# Tuning an antibody against a protein kinase domain-containing protein

The target was a protein kinase domain-containing protein from Oscillospiraceae, possibly just one domain of it.

Target sequence: MAVKKKGDQFLTYRGKPLVRSGNMIYYGNMSDPYVIMIQIMSKKMQGDVEVPDRVLIQLLNTDPDCRPKERIVKKSEKHGLYNAMDIGTIWLERALK

Starting antibody Fv: VH: QVQLVQSGAEVKKPGSSVKVSCKASGGISIDPAAHWVRQAPGQGLEWMGEIALVSGETDYNQRFKGRVTITADESTSTAYMELSSLRSEDTAVYYCARGLPGRSPRALAIWGQGTLVTVSS VL: DIVMTQTPLSLSVTPGQPASISCRSSQSLLRSNDRTFLHWYLQKPGQSPQLLIYEASNRFSGVPDRFSGSGSGTDFTLKISRVEAEDVGVYYCMQSYTDVVTFGQGTKLEIK

Modelled complex:
């Protein structure tokens, strides 16, 4: 199991890049037809630590020529970052098969 | 593989409406849009319109002048086409189609089996 | 709307011989990144259309290599190097350059 780090460093998760910039997380290779974008929409307190709560998951078409309406091909809102990553991984694996 | 399954044939009176459904089955549909194309007997293919499945945004062939309404239920991967104020010349096979997954979403790679709509008095 | 004009509208071919179908658009289908939004379909008798060639020259999965597409801008050609009996049907070109999709009139291919 790959362990991600905070910041701008290039990390991998299940063999694919994972990049975080603020509340935006991108998972997958931009050279592939699809990637996952995860957006932290809200946070909550878990003890004295602030953690992601509402999280938006999007499966994105990477084609630079796609029309705006063609960019987002699947979306869902989940609670918690790990739940969002689990779902996003499944979507991306199926999309790239 | 993803398959598009359409609702069954219909016989309609002039002036009525028809609503044809198209469901993606056999896997997760990742096409960004659903398209509708019709073919009158002995005639060529005529594009009717499209809907982006996630946003609900539509584009229509102006020839139909607001008689066509395309909708979608993204959660079931189902698109619908409703044609109103039917005339005898609307007798045709109605196809749904989805784009080629990946980098060519506007190349219609996946087609439904077609739905014959007959308009007669 | 972009008008798509196919020639010939009908074609009768001896098995094993080549066939060529032309498609001409009323305006260029070329995007700035050298992509061309022109596609070819075959509708066999009694069947739904099936994609043959996408973006002018790319053969769709499962399409025999005797089918090829070429052309740029406004003039496009579909070639069948050796026509077989299963190739009978109506061939359509289609543009998706604009948000309004249009088809050519169709070219009926028959075996003689």
């Amino acid at each position: 199991m790959a362990v991600k780090k905070k910041g701008d460093q290039f990390l991998t998760y299940r063999g694919k890049p994972l990049v975080r910039s603020g509340n935006m997380i991108y998972y997958g290779n931009m050279s592939d037809p699809y990637v996952i974008m995860i957006q932290i929409m809200s946070k909550k307190m878990q003890g004295d630590v602030e953690v992601p709560d509402r999280v938006l998951i999007q499966l994105l078409n990477t084609d630079p020529d796609c029309r705006p309406k063609e960019r987002i091909v699947k979306k869902s809102e989940k609670h918690g970052l790990y739940n969002a990553m689990d779902i996003g991984t499944i979507w991306l694996e199926r999309a790239l098969k | 593989q993803v398959q598009l399954v359409q609702s069954g044939a219909e016989v309609k009176k002039p002036g009525s409406s028809v609503k044809v459904s198209c469901k993606a089955s056999g896997g997760i549909s990742i096409d960004p849009a659903a398209h509708w194309v019709r073919q009158a007997p002995g005639q060529g293919l005529e594009w009717m319109g499209e809907i982006a499945l996630v946003s609900g945004e539509t584009d229509y062939n102006q020839r139909f002048k607001g008689r066509v309404t395309i909708t979608a239920d993204e959660s079931t991967s189902t698109a619908y086409m409703e044609l109103s104020s039917l005339r005898s010349e609307d007798t045709a096979v109605y196809y749904c189609a989805r784009g080629l997954p990946g980098r060519s979403p506007r190349a219609l790679a996946i087609w439904g089996q077609g739905t014959l709509v007959t308009v007669s008095s | 709307d972009i008008v798509m004009t196919q020639t010939p509208l009908s074609l009768s071919v001896t098995p094993g011989q080549p066939a060529s179908i032309s498609c001409r658009s009323s305006q260029s289908l070329l995007r700035s990144n050298d992509r061309t939004f022109l596609h070819w379909y075959l509708q066999k008798p009694g069947q739904s259309p099936q994609l043959l060639i996408y973006e002018a020259s790319n053969r769709f999965s499962g399409v025999p290599d005797r089918f090829s597409g070429s052309g740029s801008g406004t003039d496009f050609t579909l070639k069948i190097s050796r026509v077989e009996a299963e190739d009978v049907g109506v061939y359509y070109c289609m543009q998706s350059y604009t948000d309004v999709v249009t088809f050519g009139q169709g070219t009926k291919l028959e075996i003689k």

The site centred on a target loop carrying Asp63, Asp65 and Arg67, followed by helical Lys69 and Glu70. Alongside these charges, Tyr34, Ile72, Val73 and Ala95 offered more hydrophobic surface.

Antibody residues carry H: (heavy chain) or L: (light chain), and target residues have no prefix. Numbering runs sequentially along each chain. All structures and binding effects here were computed, not measured.

## 1. H:A33L

Once H:A33L was introduced, the predicted interaction strengthened. In CDR-H1, alanine had made no lasting contact, whereas leucine reached Lys69 and Glu70. Even charged side chains have hydrocarbon stems, which probably gave leucine a useful surface. This became the best design so far.

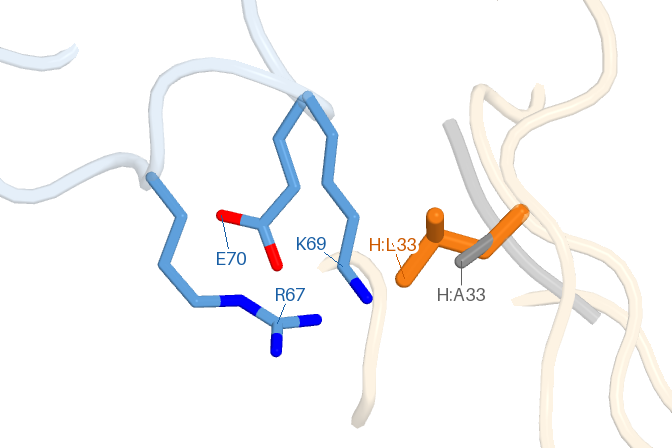
H:A33L near Arg67, Lys69 and Glu70, with the old side chain gray, the new one orange and target residues blue. Throughout, dashed lines are the polar contacts of just the one model drawn; the text counts only contacts that most of the models share.

## 2. H:R103Y

The H:R103Y variant was predicted to lose affinity. In this comparison, the CDR-H3 arginine only grazed Asp63, and tyrosine found no stable partner. Neighbouring H:Gly102 also lost its backbone hydrogen bond to Tyr34. That loss, or the removal of positive charge near an acidic loop, may explain the decline. Arginine stayed.

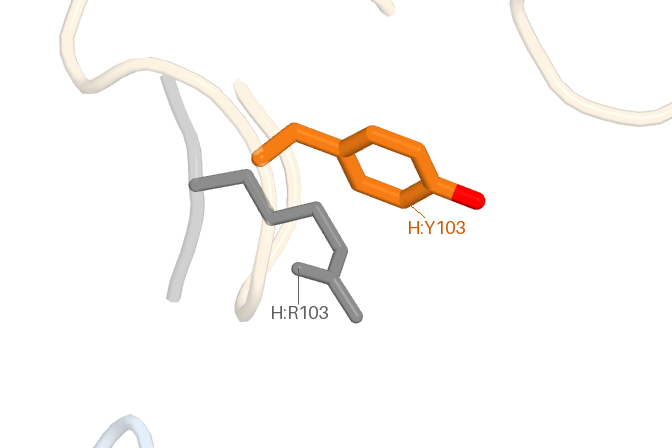
H:R103Y, with no target residue close enough to draw.

## 3. H:I30L and H:P105Y

For H:I30L with H:P105Y, the computed binding outlook was positive. In CDR-H1, leucine kept isoleucine's packing against Tyr34 and Ala95 and added a backbone hydrogen bond to Tyr34. In CDR-H3, proline had rested on Glu70, while tyrosine both packed against and hydrogen-bonded to Asn61, Asp63 and Glu70.

A broad ring with a polar tip seems well suited to that patch, though the two mutations' contributions were not separated. Both were carried forward.

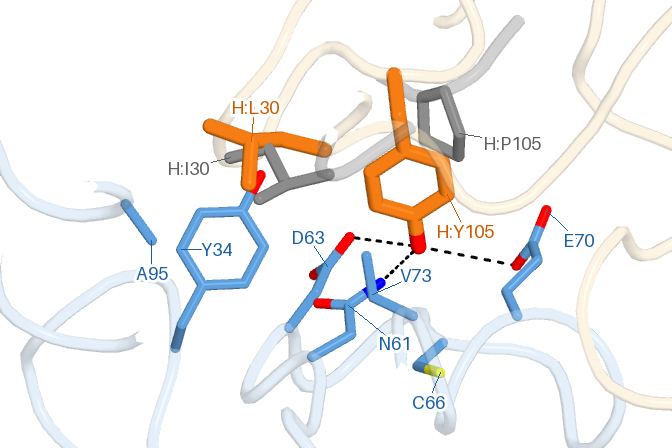
H:I30L and H:P105Y with Tyr34, Asn61, Asp63, Glu70 and Ala95.

## 4. L:N33R

After L:N33R, the modelled antibody held on about as tightly as the best design so far. This CDR-L1 position exchanged a hydrogen bond to Asp65 for packing against Pro64, apparently an even trade. Arginine formed no salt bridge despite the nearby acids, and the variant was set aside.

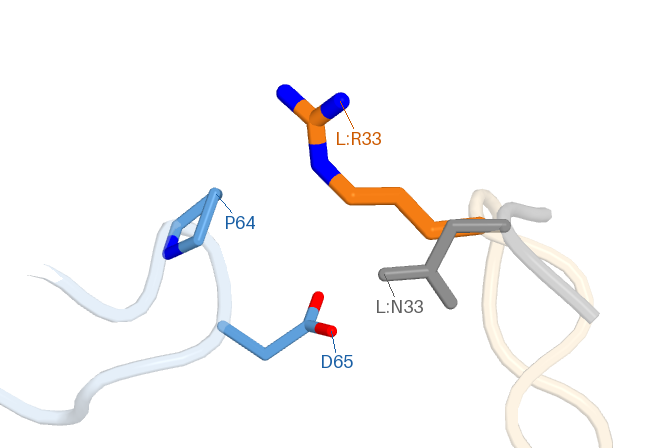
L:N33R beside Pro64 and Asp65.

## 5. H:P101Q and H:R103G

Introducing H:P101Q and H:R103G gave no real shift in predicted binding. In CDR-H3, glutamine lay against Tyr34 and Val73, where proline had only brushed Tyr34. Glycine gave up arginine's hydrogen bonds to Thr62 and the Asp32 backbone, plus its contact with Asp63. Gains and losses may have cancelled, and neither mutation was kept.

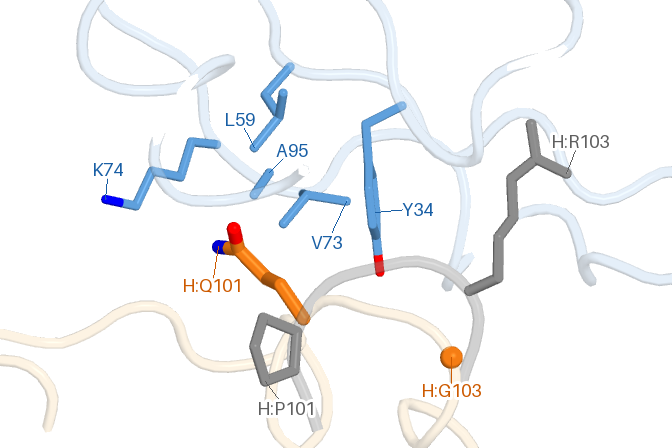
H:P101Q and H:R103G near Tyr34 and Val73, with the old binder overlaid on the new pose.

## 6. L:R35E

Under L:R35E, predicted binding was worse. The CDR-L1 arginine had formed salt bridges with Asp63 and Asp65. Glutamate removed them and placed a negative charge near Asp63, probably turning attraction into repulsion. Arginine was retained.

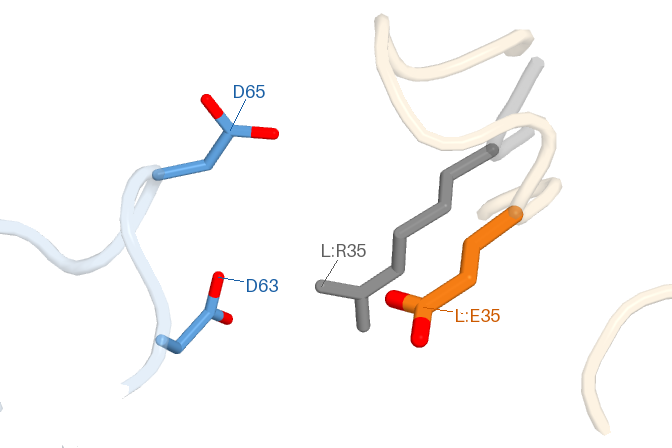
L:R35E beside Asp63 and Asp65.

## 7. H:P101V and H:G102I

Once H:P101V and H:G102I were introduced, the modelled interaction weakened. Valine settled against Tyr34, and isoleucine against Pro33, Tyr34 and Ala95. However, glycine's backbone hydrogen bond to Tyr34 disappeared, as did the bonds from H:Arg103 to Asp32 and Thr62. Two branched side chains may have distorted CDR-H3 at a cost that extra packing could not repay. Both were dropped.

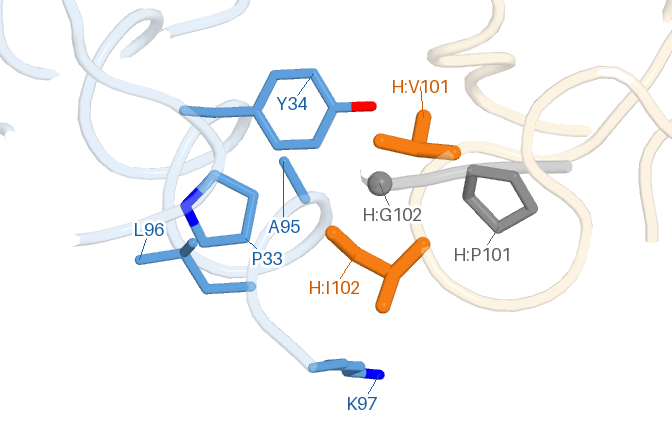
H:P101V and H:G102I with Pro33, Tyr34 and Ala95.

## 8. H:D59W

The H:D59W variant was predicted to lose a great deal of affinity. In CDR-H2, aspartate had made a salt bridge with Lys69. Tryptophan could lean on that lysine but could not balance its charge, and H:Ala52 and H:Glu57 lost their packing against it too. Bulk seemed a poor substitute for charge, so aspartate stayed.

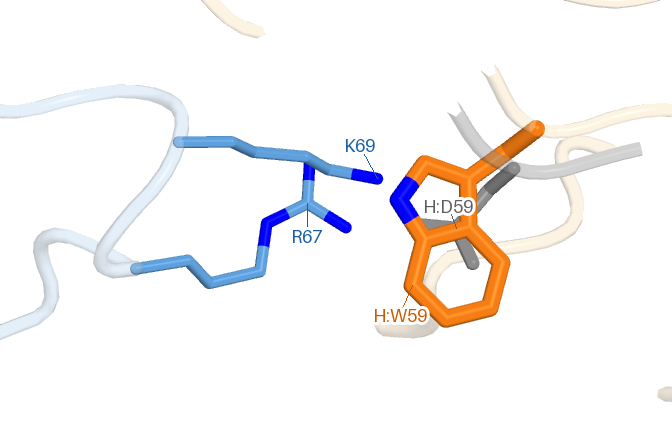
H:D59W near Arg67 and Lys69.

## 9. H:L33R and H:T58E

For H:L33R with H:T58E, the computed outlook was strongly negative. Arginine kept leucine's contact with Glu70 but lost Lys69, whose positive charge may have repelled it. In CDR-H2, threonine had skimmed Lys69, and glutamate made no lasting contact. Either mutation could have contributed, and neither was kept.

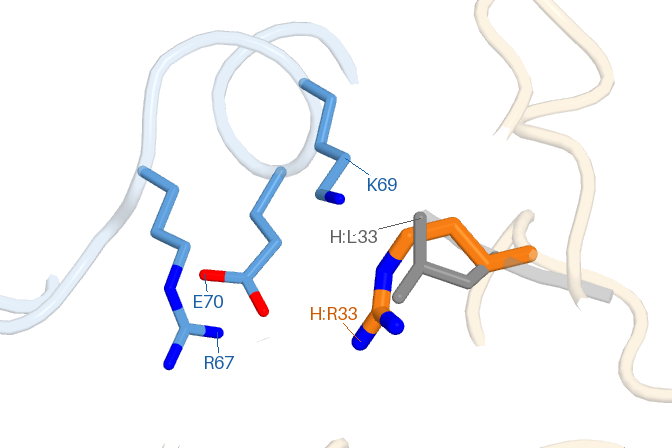
H:L33R with Arg67, Lys69 and Glu70.

## 10. H:V54N

After H:V54N, the antibody was predicted to hold on far more loosely than the best design so far. The CDR-H2 valine had nestled against Ile72, Val73 and Lys75. Asparagine replaced that packing with a hydrogen bond to the Ile72 backbone, while H:Leu30, H:Arg103 and H:Tyr105 lost hydrogen bonds. This spot appeared to need a nonpolar side chain, and valine remained.

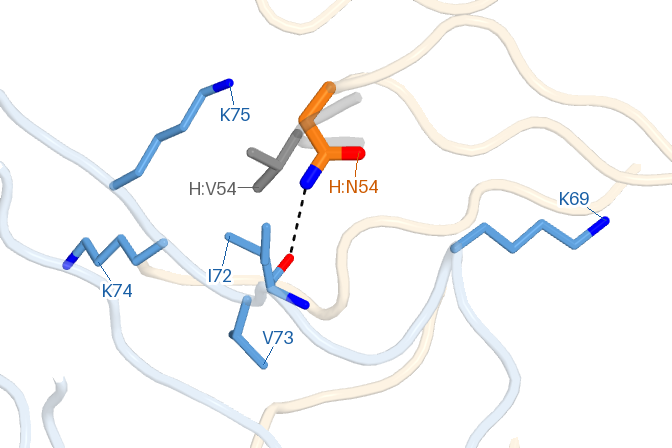
H:V54N beside Ile72, Val73 and Lys75.

## 11. H:S29L and H:Y105A

Introducing H:S29L and H:Y105A brought a decline in predicted binding. Leucine gave a previously idle CDR-H1 position contacts with Leu59 and Ala95. Alanine, however, erased all of tyrosine's interactions with Asn61, Asp63 and Glu70. That is a plausible cause, although the pair did not isolate it and H:Leu30 also lost its bond to Tyr34. Both mutations were discarded.

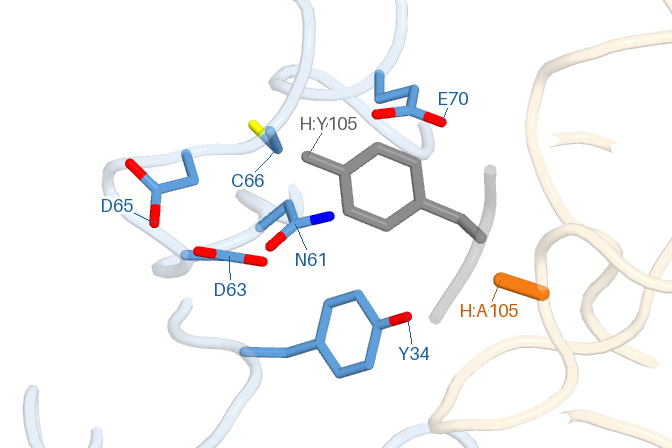
H:Y105A with Asn61, Asp63 and Glu70.

## 12. H:D31S and L:N33R

Under H:D31S and L:N33R, predicted binding was better. Neither H:Asp31 nor H:Ser31 in CDR-H1 touched the target consistently, though adjacent H:Leu30 gained packing against Val73. L:Arg33 again traded the Asp65 hydrogen bond for contact with Pro64.

Since L:N33R alone had been neutral on the same background, the gain probably came from H:D31S or the combination. Direct contacts did not clearly explain it. This variant became the best design so far.

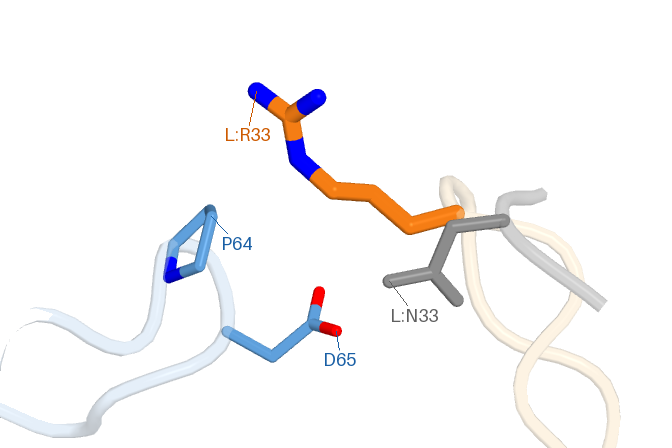
L:N33R next to Pro64 and Asp65.

## 13. L:T36N

Once L:T36N was introduced, the predicted interaction persisted essentially unaltered. Neither threonine nor asparagine engaged the target from this CDR-L1 position, consistent with the neutral result. The mutation was not adopted.

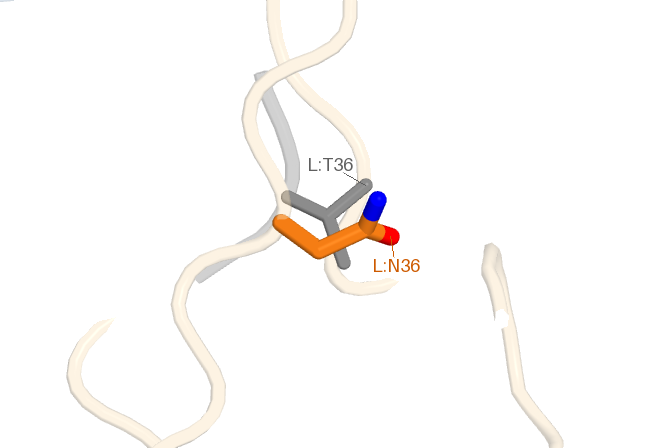
L:T36N, with no target residue near enough to show.

## 14. H:L33I and H:R103Q

The variant with H:L33I and H:R103Q was predicted to lose affinity sharply. Isoleucine still touched Lys69 and Glu70, but glutamine lost arginine's links to Asp32, Thr62 and Asp63. H:Leu30 also lost its hold on Tyr34 and Val73. Because removing H:Arg103 had been tolerated in variant 5, a disturbance of CDR-H1 by isoleucine's different branching may have contributed. Neither mutation was kept.

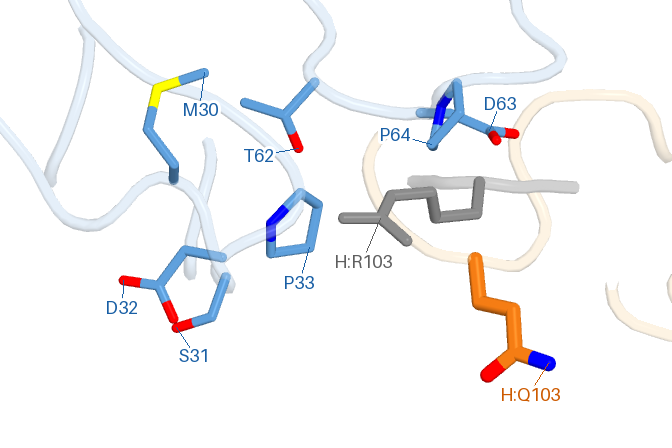
H:R103Q with Asp32, Thr62 and Asp63.

## 15. H:R106H and L:R35P

For H:R106H with L:R35P, the computed outlook was very poor. In CDR-H3, H:Arg106 had formed a salt bridge with Glu70 and a hydrogen bond to the Asp65 backbone, despite sitting near like-charged Arg67. Histidine merely grazed Arg67 and Glu70, while proline removed the light chain's bridges to Asp63 and Asp65. Losing so much charge pairing at once was probably costly, and both arginines stayed.

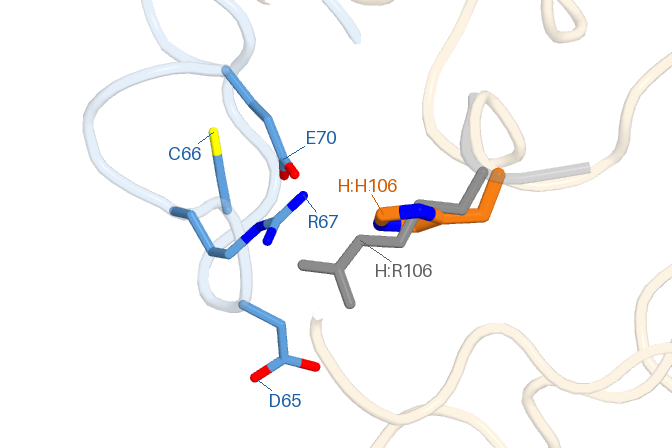
H:R106H near Asp65, Arg67 and Glu70.

## 16. L:T98Q

After L:T98Q, the modelled antibody held on about as tightly as the best design so far. In CDR-L3, threonine and glutamine each made only glancing contact with Arg67, so the longer side chain seemed to add little. Threonine was retained.

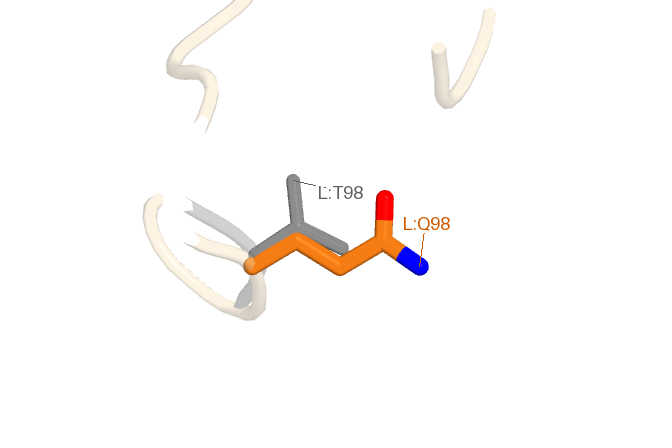
L:T98Q, with no target residue within drawing range.

## The final design and what the target wants

Variant 12 was the overall best, combining H:I30L, H:D31S, H:A33L, H:P105Y and L:N33R. It was predicted to bind far better than the starting antibody, with a confidently modelled interface.

Final sequence: VH: QVQLVQSGAEVKKPGSSVKVSCKASGGISLSPLAHWVRQAPGQGLEWMGEIALVSGETDYNQRFKGRVTITADESTSTAYMELSSLRSEDTAVYYCARGLPGRSYRALAIWGQGTLVTVSS VL: DIVMTQTPLSLSVTPGQPASISCRSSQSLLRSRDRTFLHWYLQKPGQSPQLLIYEASNRFSGVPDRFSGSGSGTDFTLKISRVEAEDVGVYYCMQSYTDVVTFGQGTKLEIK

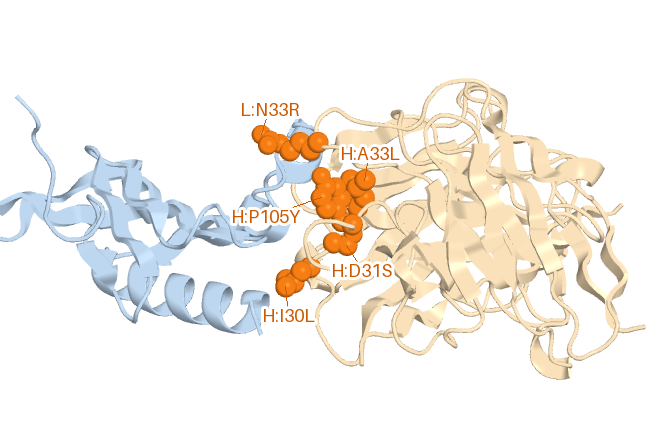
The final complex, with the target pale blue, the antibody pale orange and the changed side chains as orange spheres.

The predictions favored matching the target's charges locally. Acidic H:Glu50, H:Asp59 and L:Asp99 met the Arg67 and Lys69 patch, although only H:Asp59 was probed by mutation. Basic L:Arg35 met Asp63 and Asp65, and H:Arg106 met Glu70.

Around those pairs, they favored nonpolar packing: H:Leu30 on Tyr34, Val73 and Ala95, H:Leu33 on Lys69 and Glu70, and H:Val54 on Ile72, Val73 and Lys75. In CDR-H3, the preferred combination was a small H:Gly102 with hydrogen-bonding H:Arg103 and H:Tyr105.

They argued against breaking salt bridges, placing an acid beside Asp63, making H:Val54 polar or crowding CDR-H3 with branched side chains. New packing tended not to pay when it displaced established polar contacts.